Interviewer: The target is the uncharacterized protein aq_1241 from Aquifex aeolicus: MKWIFLLLSLLIYSCQELPKKYQTPEGKKILEKYKKQYVKGVVILDDKLKEKIPKGERYLIIAVMKEGSSRPVAVLRVKNPDFPYRFKITGKHKIVPEDFIEGKLMLTARISKEPTAGFKRGDLYGFAQAQAGDEDVKILINQVFEEKEK

The starting binder is a nanobody, numbered sequentially along its chain: EVQLVESGGGVVQPGGSLRLSCAASGFNIQIYFMYWYRQAAGIERELIARINPFGTGKYVDSVKGRFTISRDNSENTMYLQMNSLRAEDTGLYYCAKSRNPLFLDPPDIWGQGTLVTVSS

This is the structural model for those sequences.
């Protein structure tokens, strides 16, 4: 654990000596990128969907997609959430450690009986756009996921 | 109910233009990857363009520079602007959506298609 944080610090500073890293433009950009690798906010449940919350065990799944990706870069899963739900998504929620939570973001939040990556029929969901480093993102869960009728 | 309905196909001469529409209902297109496929007679459908949740389009080489995928989130409608049309662009054009929000998935919901005929 401490070795991982030490290695990440060394990687941030490895292009520069420790004091010199804060003095170069490249070092400062890397530090800012790591400092802003998060998003905070609140998930709010639309009143008209309160009766549709699954009884028993349920999960809140918050997925973060960044511009240019083909899938979410980070996921937060919460068992039996209370609403409104305040969240902070950071680098520890990344699916691939080498990726970054950066730039323009699309966030989805859904309530499901299953903690899986894919949406299921009856899941309640909403979404919001954000930027990495935003601290007051509001995600309104106001929709029901439906599969195509066969 | 989840539906996609294409429109805007027609007959056009080589070099002409058409704009296709894909009206979506029952879901928000903004959080999906959305697709345009085309199918010429006797050939499998081929992906020609896609748009991601951020509005960024990607294209196959044969249409790049001539076709533009776009969407209007407030109308829940995707478009394909087709310029400099060629005879080989003739076919049935389908819109489709990814299965899951935020994932570049294979299409799971398709429209019925709109016919584009490019002939001299």
């Amino acid at each position: 654990m401490k070795w991982i944080f030490l290695l990440l610090s060394l990687l941030i500073y490895s292009c520069q000596e420790l004091p010199k890293k804060y003095q170069t433009p490249e070092g400062k950009k890397i530090l800012e990128k790591y400092k802003k690798q998060y998003v905070k906010g609140v998930v709010i449940l639309d009143d008209k969907l309160k009766e549709k919350i699954p009884k028993g065990e349920r999960y809140l799944i918050i997925a973060v997609m960044k511009e240019g990706s083909s899938r979410p870069v980070a996921v937060l899963r919460v068992k039996n959430p209370d609403f409104p739900y305040r969240f902070k998504i950071t680098g520890k929620h990344k699916i691939v450690p080498e990726d970054f939570i950066e730039g323009k973001l699309m966030l989805t939040a859904r309530i499901s009986k299953e903690p899986t990556a894919g949406f299921k029929r009856g899941d309640l969901y909403g979404f919001a756009q954000a930027q990495a480093g935003d601290e007051d993102v509001k995600i309104l869960i106001n929709q029901v996921f439906e599969e195509k009728e066969k | 109910e989840v539906q996609l309905v294409e429109s805007g196909g027609g007959v056009v001469q080589p070099g002409g233009s058409l704009r296709l529409s894909c009206a979506a209902s029952g879901f928000n297109i903004q959080i999906y990857f959305m697709y345009w496929y085309r199918q010429a007679a006797g050939i499998e459908r081929e992906l020609i363009a896609r748009i991601n949740p951020f509005g960024t389009g990607k294209y196959v080489d044969s249409v790049k520079g001539r076709f533009t995928i776009s969407r209007d989130n407030s109308e829940n409608t995707m478009y394909l602007q087709m310029n400099s049309l060629r005879a080989e662009d003739t076919g049935l054009y389908y819109c489709a959506k990814s299965r899951n929000p935020l994932f570049l998935d294979p299409p799971d919901i398709w429209g019925q298609g709109t016919l584009v005929t490019v002939s001299s």

Designer: The structures and binding effects, however plausible, are computed rather than measured.

Interviewer: If we make I31M and L102W in the binder, do we lose affinity?

Designer: Yes, predicted affinity falls sharply. In CDR1, Met31 keeps the target's Tyr125 and Phe127 but loses Met106. In CDR3, Trp102 trades the target's Ala63 and Pro72 for Phe127. Its ring may be too bulky for leucine's niche, though neither substitution is tested alone.

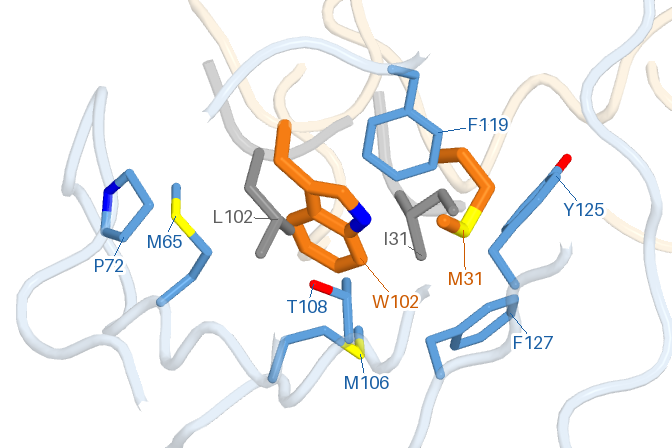
L102W and I31M, old side chains gray and new orange, with target residues including Met106 and Phe127 in blue. Dashes in these pictures mark polar contacts in a single prediction; the description keeps to bonds found in a majority of the models.

Interviewer: If N28M and Y32R were the only differences from the starting design, would binding remain the same?

Designer: No, it is predicted to increase, and this mutant becomes the current lead. In CDR1, Met28 keeps the target's Phe127 and adds Gln143. Where Tyr32 only grazes the target's Phe145, Arg32 forms a salt bridge with its Glu147, as the binder's Lys97 now does too. Both packing and charge pairing could contribute.

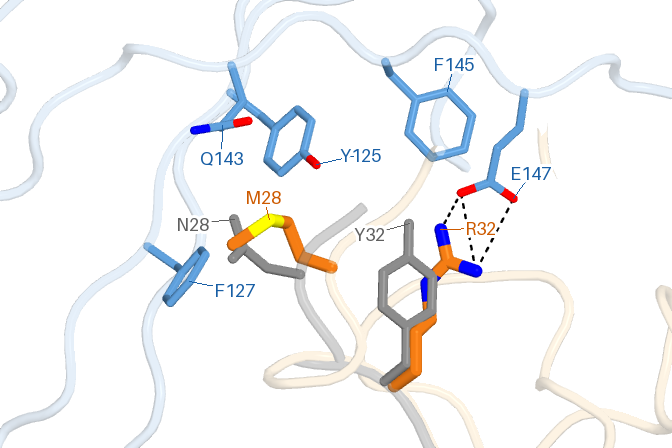
N28M and Y32R near the target's Phe127, Gln143 and Glu147.

Interviewer: How's binding affected by M28P and F103Y?

Designer: Positively, though the predicted gain is slight. Pro28 adds the target's Tyr125 to its contacts and may stiffen CDR1. In CDR3, Tyr103 rests against the target's Arg71 and Pro72, just as phenylalanine does. Both substitutions carry forward.

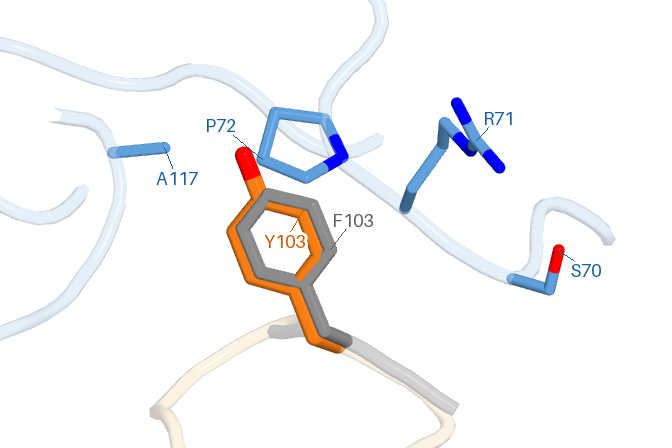
F103Y beside the target's Arg71 and Pro72.

Interviewer: If we make I31W and F33W, do we lose affinity?

Designer: Yes, modelled affinity drops steeply. Trp31 loses the target's Tyr125, while Trp33 merely keeps its Met65 and Ser70. The binder's Pro28 and Gln30 both leave the target's Phe127, suggesting that the extra bulk displaces CDR1.

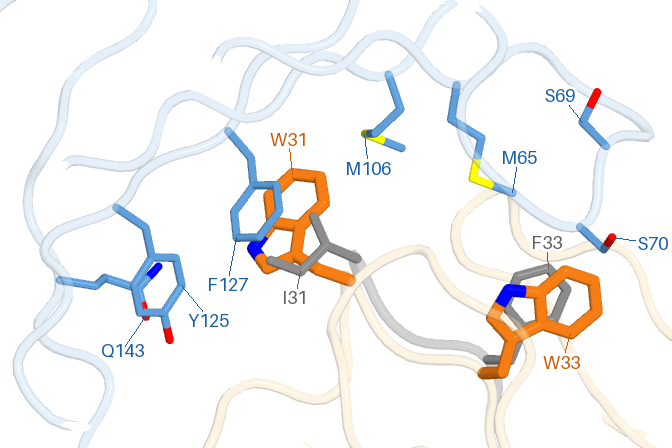
I31W and F33W near the target's Met65, Ser70 and Phe127.

Interviewer: With only S98P and L102G added to the current lead, would binding remain the same?

Designer: No, it is expected to decrease. Gly102 gives up leucine's hydrophobic packing against the target's Ala63, Met65, Pro72, Met106 and Thr108. Binder position 98 has no lasting contact either way, but proline could reshape CDR3, so either substitution might be responsible.

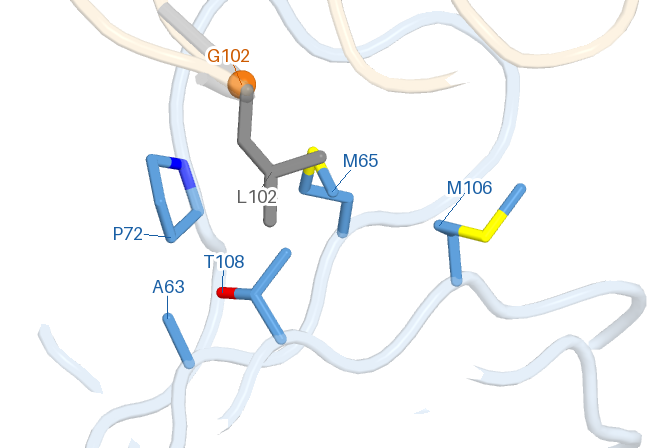
L102G among the target's Met65, Pro72 and Met106.

Interviewer: How's binding affected by L102G with D108S?

Designer: It isn't, really, in the prediction, so the current lead stays. Leucine's packing goes again, but in CDR3, Ser108 hydrogen-bonds to the target's Glu147, where Asp108 puts like charges together. Relieving that repulsion may offset any packing cost.

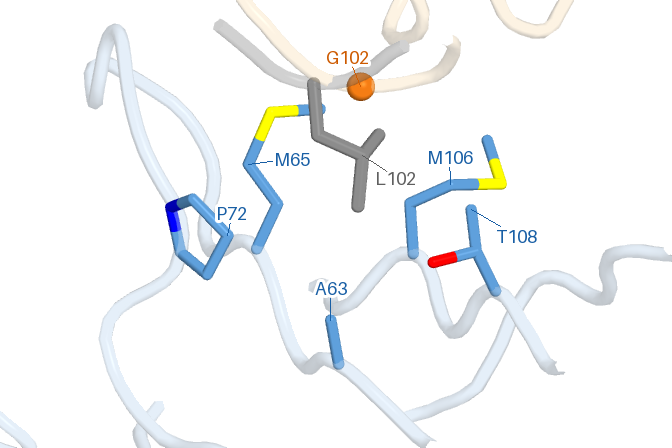
L102G near the target's Ala63, Met65 and Thr108.

Interviewer: If we make R32N and L102W, do we lose affinity?

Designer: Yes, the computed loss is large. Short, neutral Asn32 drops the salt bridge to the target's Glu147. Trp102 hydrogen-bonds to the target's Thr108 but again loses Ala63 and Pro72, adding to the suspicion that it fits poorly.

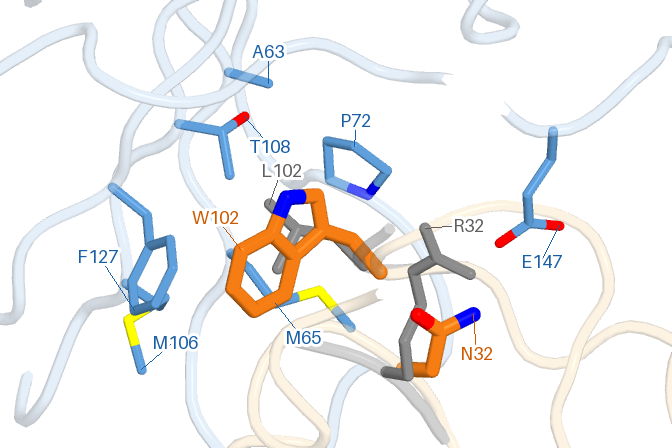
L102W and R32N with the target's Thr108, Phe127 and Glu147.

Interviewer: If R32F and L102G were the only differences, would binding remain the same?

Designer: Yes, predicted binding is about the same, and neither is adopted. Phe32 loses the bridge to the target's Glu147 and only brushes its Tyr125, while Gly102 sheds leucine's packing. A new salt bridge from the binder's Glu1 to the target's Lys148 may partly compensate.

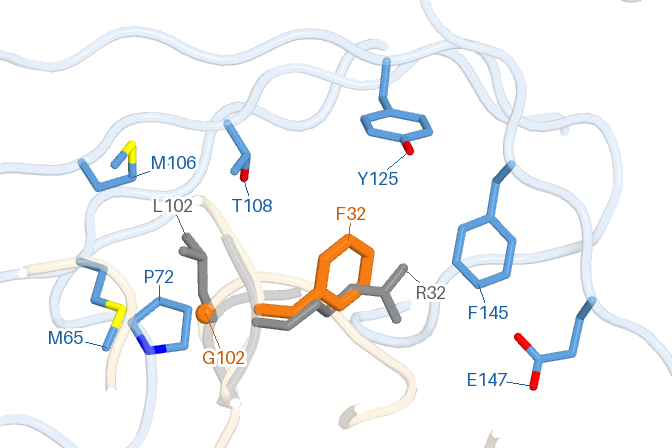
L102G and R32F with the target's Met65, Tyr125 and Glu147.

Interviewer: How's binding affected by F33S and P101I?

Designer: Negatively, by a wide predicted margin. In CDR3, Ile101 keeps the target's Phe119 and adds Tyr125 and Phe145, but small, polar Ser33 abandons the target's Met65 and Ser70. The binder's Pro28 and Ile31 lose contacts too, so a loosened CDR1 may outweigh the new packing.

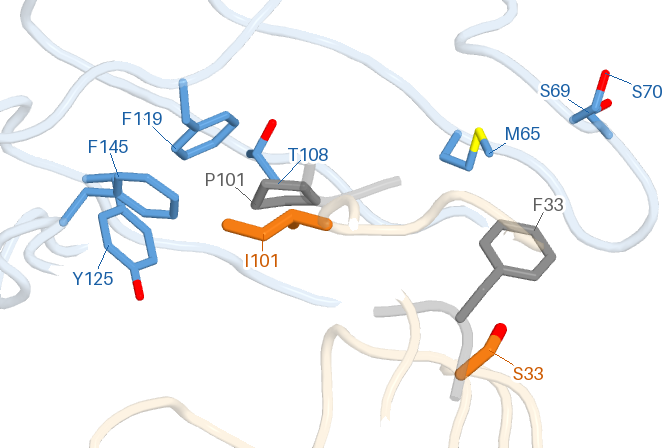
P101I and F33S near the target's Met65, Phe119 and Tyr125.

Interviewer: Do we lose affinity with F54Y and R99Y?

Designer: Yes, predicted affinity falls heavily. In CDR2, Tyr54 keeps most of phenylalanine's packing and hydrogen-bonds to the target backbone at Met65 and Lys104 through Met106. In CDR3, Tyr99 exchanges the target's Lys150 for Phe145, Glu149 and the Phe119 backbone. These contacts don't explain the loss, although burying a hydroxyl can be costly.

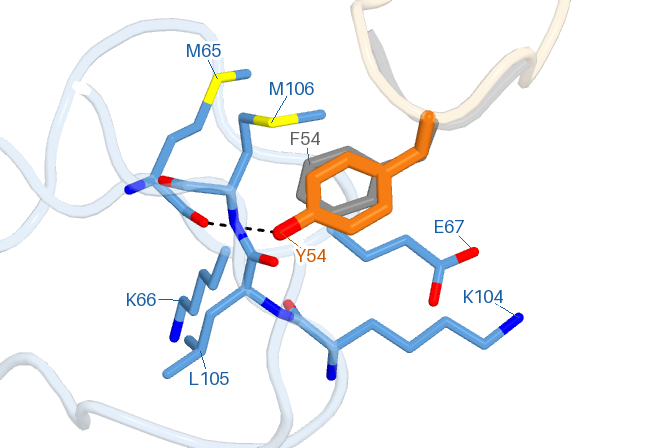
F54Y beside the target's Met65, Lys104 and Met106.

Interviewer: Would binding remain the same with just F27N and N100Y?

Designer: No, modelled binding decreases. In CDR1, Phe27 hardly meets the target, whereas Asn27 hydrogen-bonds to its Tyr125 and Val144 backbone. In CDR3, Tyr100 leans on the target's Gly118 and Phe119 but loses asparagine's bond to the Phe119 backbone, possibly the more valuable interaction.

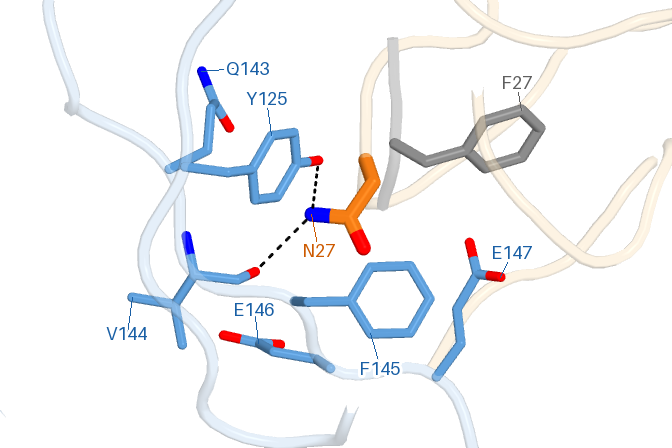
F27N near the target's Tyr125 and Val144.

Interviewer: How's binding affected by Q30I and Y103I?

Designer: Hardly at all in the prediction, so the current lead stands. Ile30 touches the target's Met106 and Phe127 as glutamine does. Ile103 only skims the target's Arg71 and Pro72, suggesting that tyrosine's closer packing there is dispensable.

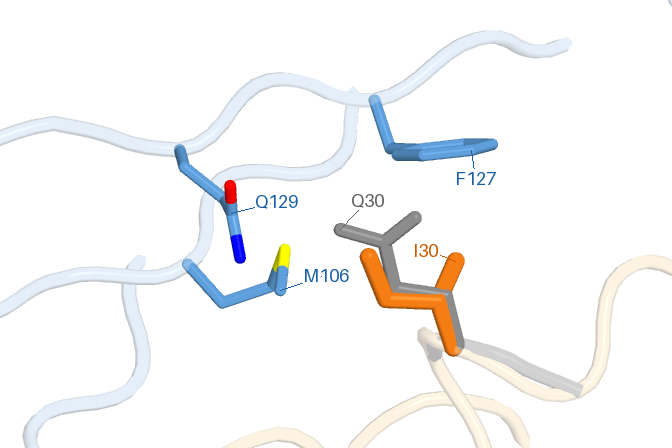
Q30I beside the target's Met106, Phe127 and Gln129.

Interviewer: If we make P28N, R32Y and Y103W, do we lose affinity?

Designer: Yes, computed affinity falls. Asn28 hydrogen-bonds to the target's Gln143 but leaves its Tyr125. Trp103 keeps tyrosine's partners. With Tyr32 in place, neither binder position 32 nor Lys97 bridges to the target's Glu147, so lost charge pairing may compound the reduced packing.

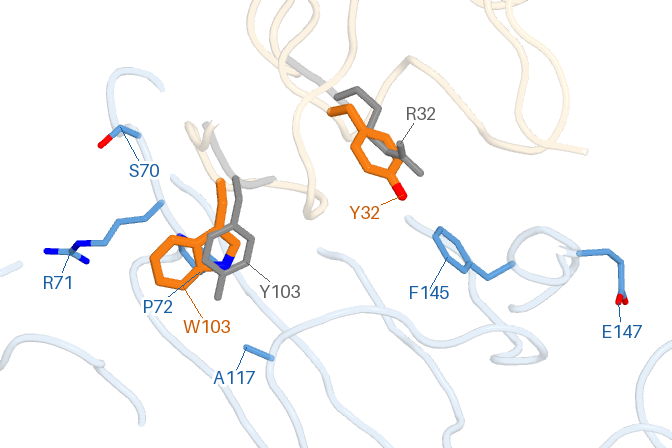
Y103W and R32Y with the target's Arg71, Phe145 and Glu147.

Interviewer: If P53W and K97N were the only differences, would binding remain the same?

Designer: No, it is predicted to decrease greatly. In CDR2, Trp53 reaches beyond the target's Met65 to Met106 and Thr108, but the binder's Phe33 and Phe54 lose Met65, perhaps through crowding. In CDR3, neutral Asn97 forfeits the salt bridge to the target's Glu147.

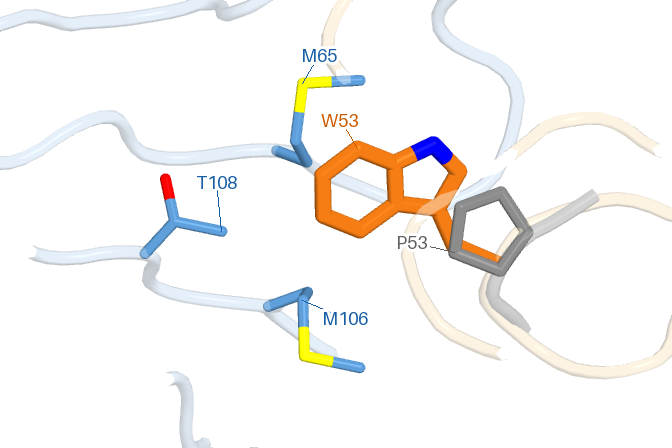
P53W against the target's Met65, Met106 and Thr108.

Interviewer: How's binding affected by I29L, L102G and D108S?

Designer: Predicted binding barely moves, and the current lead stays. Binder position 29 has no stable target contact with either side chain. Gly102 again gives up packing while Ser108 bonds to the target's Glu147. That pair fares similarly without I29L, which therefore seems neutral.

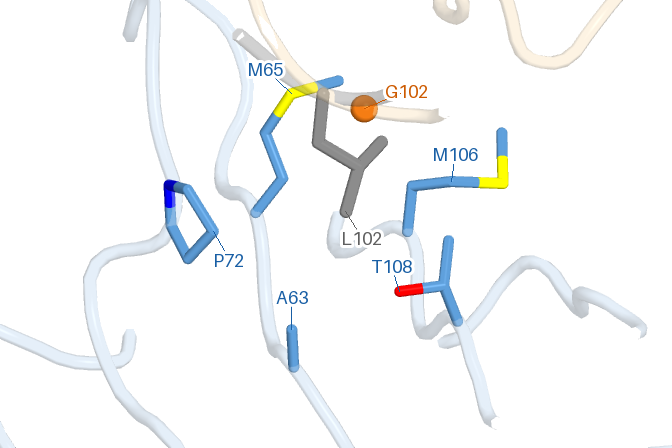
L102G beside the target's Met65, Met106 and Thr108.

Interviewer: If we make R32F, L102G and D108S, do we lose affinity?

Designer: No, we gain a little predicted affinity, and this mutant becomes the current lead. Phe32 exchanges the bridge to the target's Glu147 for aromatic contact with its Phe145. Ser108 bonds to that glutamate, while Gly102 makes little contact. With Gly102 present, neither R32F nor D108S gives a gain without the other, so they appear to work together.

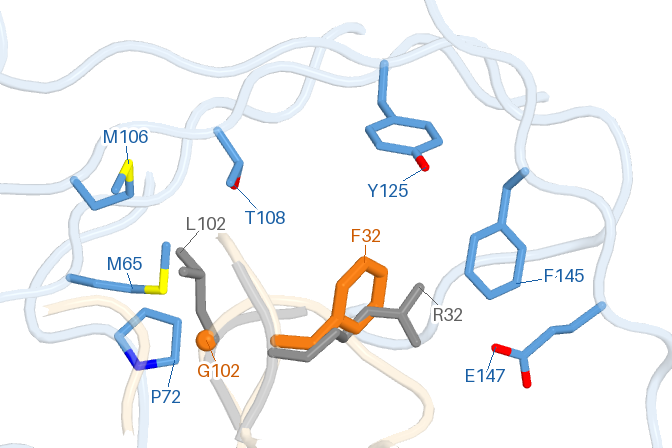
L102G and R32F with the target's Met65, Phe145 and Glu147.

Interviewer: With only Q30H, F32K and G102H changed, would binding remain the same?

Designer: No, a large decrease is expected. His30 loses the target's Met106, and Lys32 scarcely reaches its Phe145 or Glu147. His102 refills leucine's niche and hydrogen-bonds to the target's Thr108 and Met106 backbone, but a polar ring may suit this largely hydrophobic spot poorly.

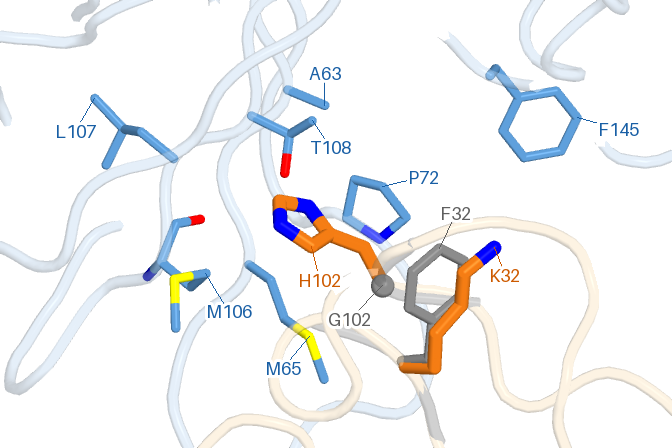
G102H and F32K near the target's Met106, Thr108 and Phe145.

Interviewer: How's binding affected by P28N, R99K and G102L?

Designer: Negatively, according to the prediction. Leu102 recovers its packing, but Asn28 loses the target's Tyr125 and Gln143. In the current lead, Arg99 bridges to the target's Glu147, lies against its Phe145 and bonds to its Phe119 and Lys148 backbones. Lys99 keeps only glancing contact, suggesting that charge alone cannot replace arginine's branched hydrogen-bond donor group.

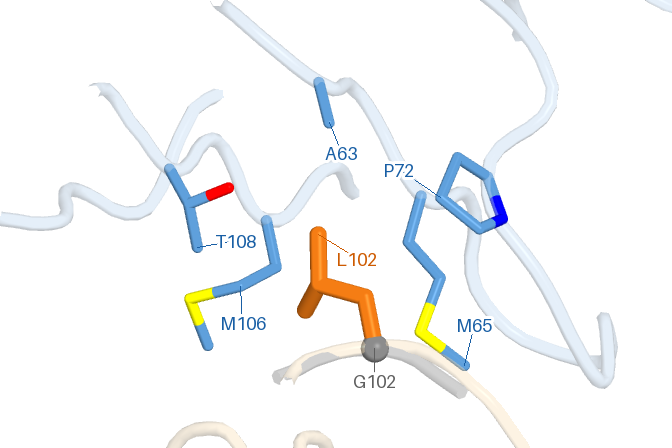
G102L among the target's Ala63, Met65 and Pro72.

Interviewer: If we make K97F and S108K, do we lose affinity?

Designer: Yes, modelled affinity plunges. The target's Glu147 loses its salt bridge from binder position 97 and its hydrogen bond from 108. Phe97 finds no lasting partner, and Lys108 instead bonds through its backbone to the target's Lys150. The binder's Phe32 also leaves the target's Phe145, suggesting a wider shift.

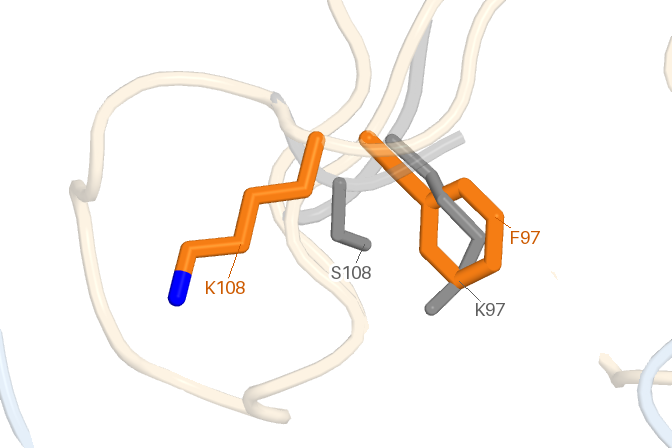
S108K and K97F, with the old binder laid onto the new pose and no target residue close enough to draw.

Interviewer: Which design comes out best overall?

Designer: The one carrying N28P, Y32F, L102G, F103Y and D108S relative to the start. It is predicted to bind far better than the starting nanobody, with a confidently modelled interface: EVQLVESGGGVVQPGGSLRLSCAASGFPIQIFFMYWYRQAAGIERELIARINPFGTGKYVDSVKGRFTISRDNSENTMYLQMNSLRAEDTGLYYCAKSRNPGYLDPPSIWGQGTLVTVSS

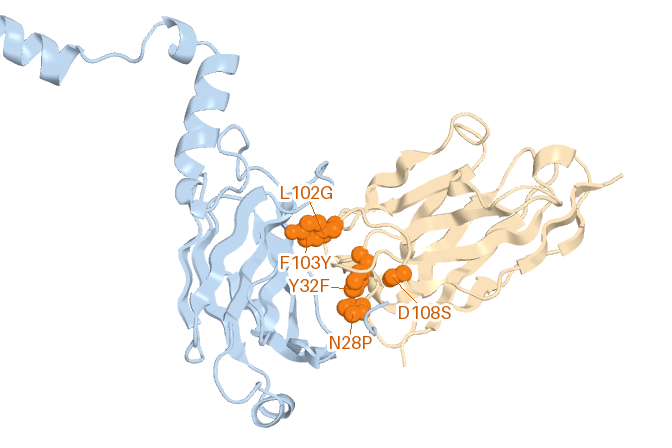
The final complex, target pale blue and binder pale orange, with side chains that differ from the start as orange spheres.

Interviewer: What does this target want from a binder?

Designer: The predictions favor compact, nonpolar Pro28 and Ile31 against the target's Tyr125 and Phe127. They also favor keeping the binder's Phe33 by the target's Ser70, and Phe54 across its Met65 and Met106. Around the target's Glu147, they favor Lys97, Arg99 and neutral Ser108, a setting in which the binder's Phe32 can settle against the target's Phe145. The binder's Asn100 supplies a hydrogen bond to the target's Phe119 backbone.

Binder positions 29 and 103 look more tolerant, and 102 accepts leucine or, in suitable company, glycine. The predictions disfavor mutants with tryptophan at 31, 33, 53 or 102, histidine at 102, or a replacement for Lys97, though each of these comes with other substitutions. Extra contacts at one position often fail to improve predicted binding when established ones nearby are lost.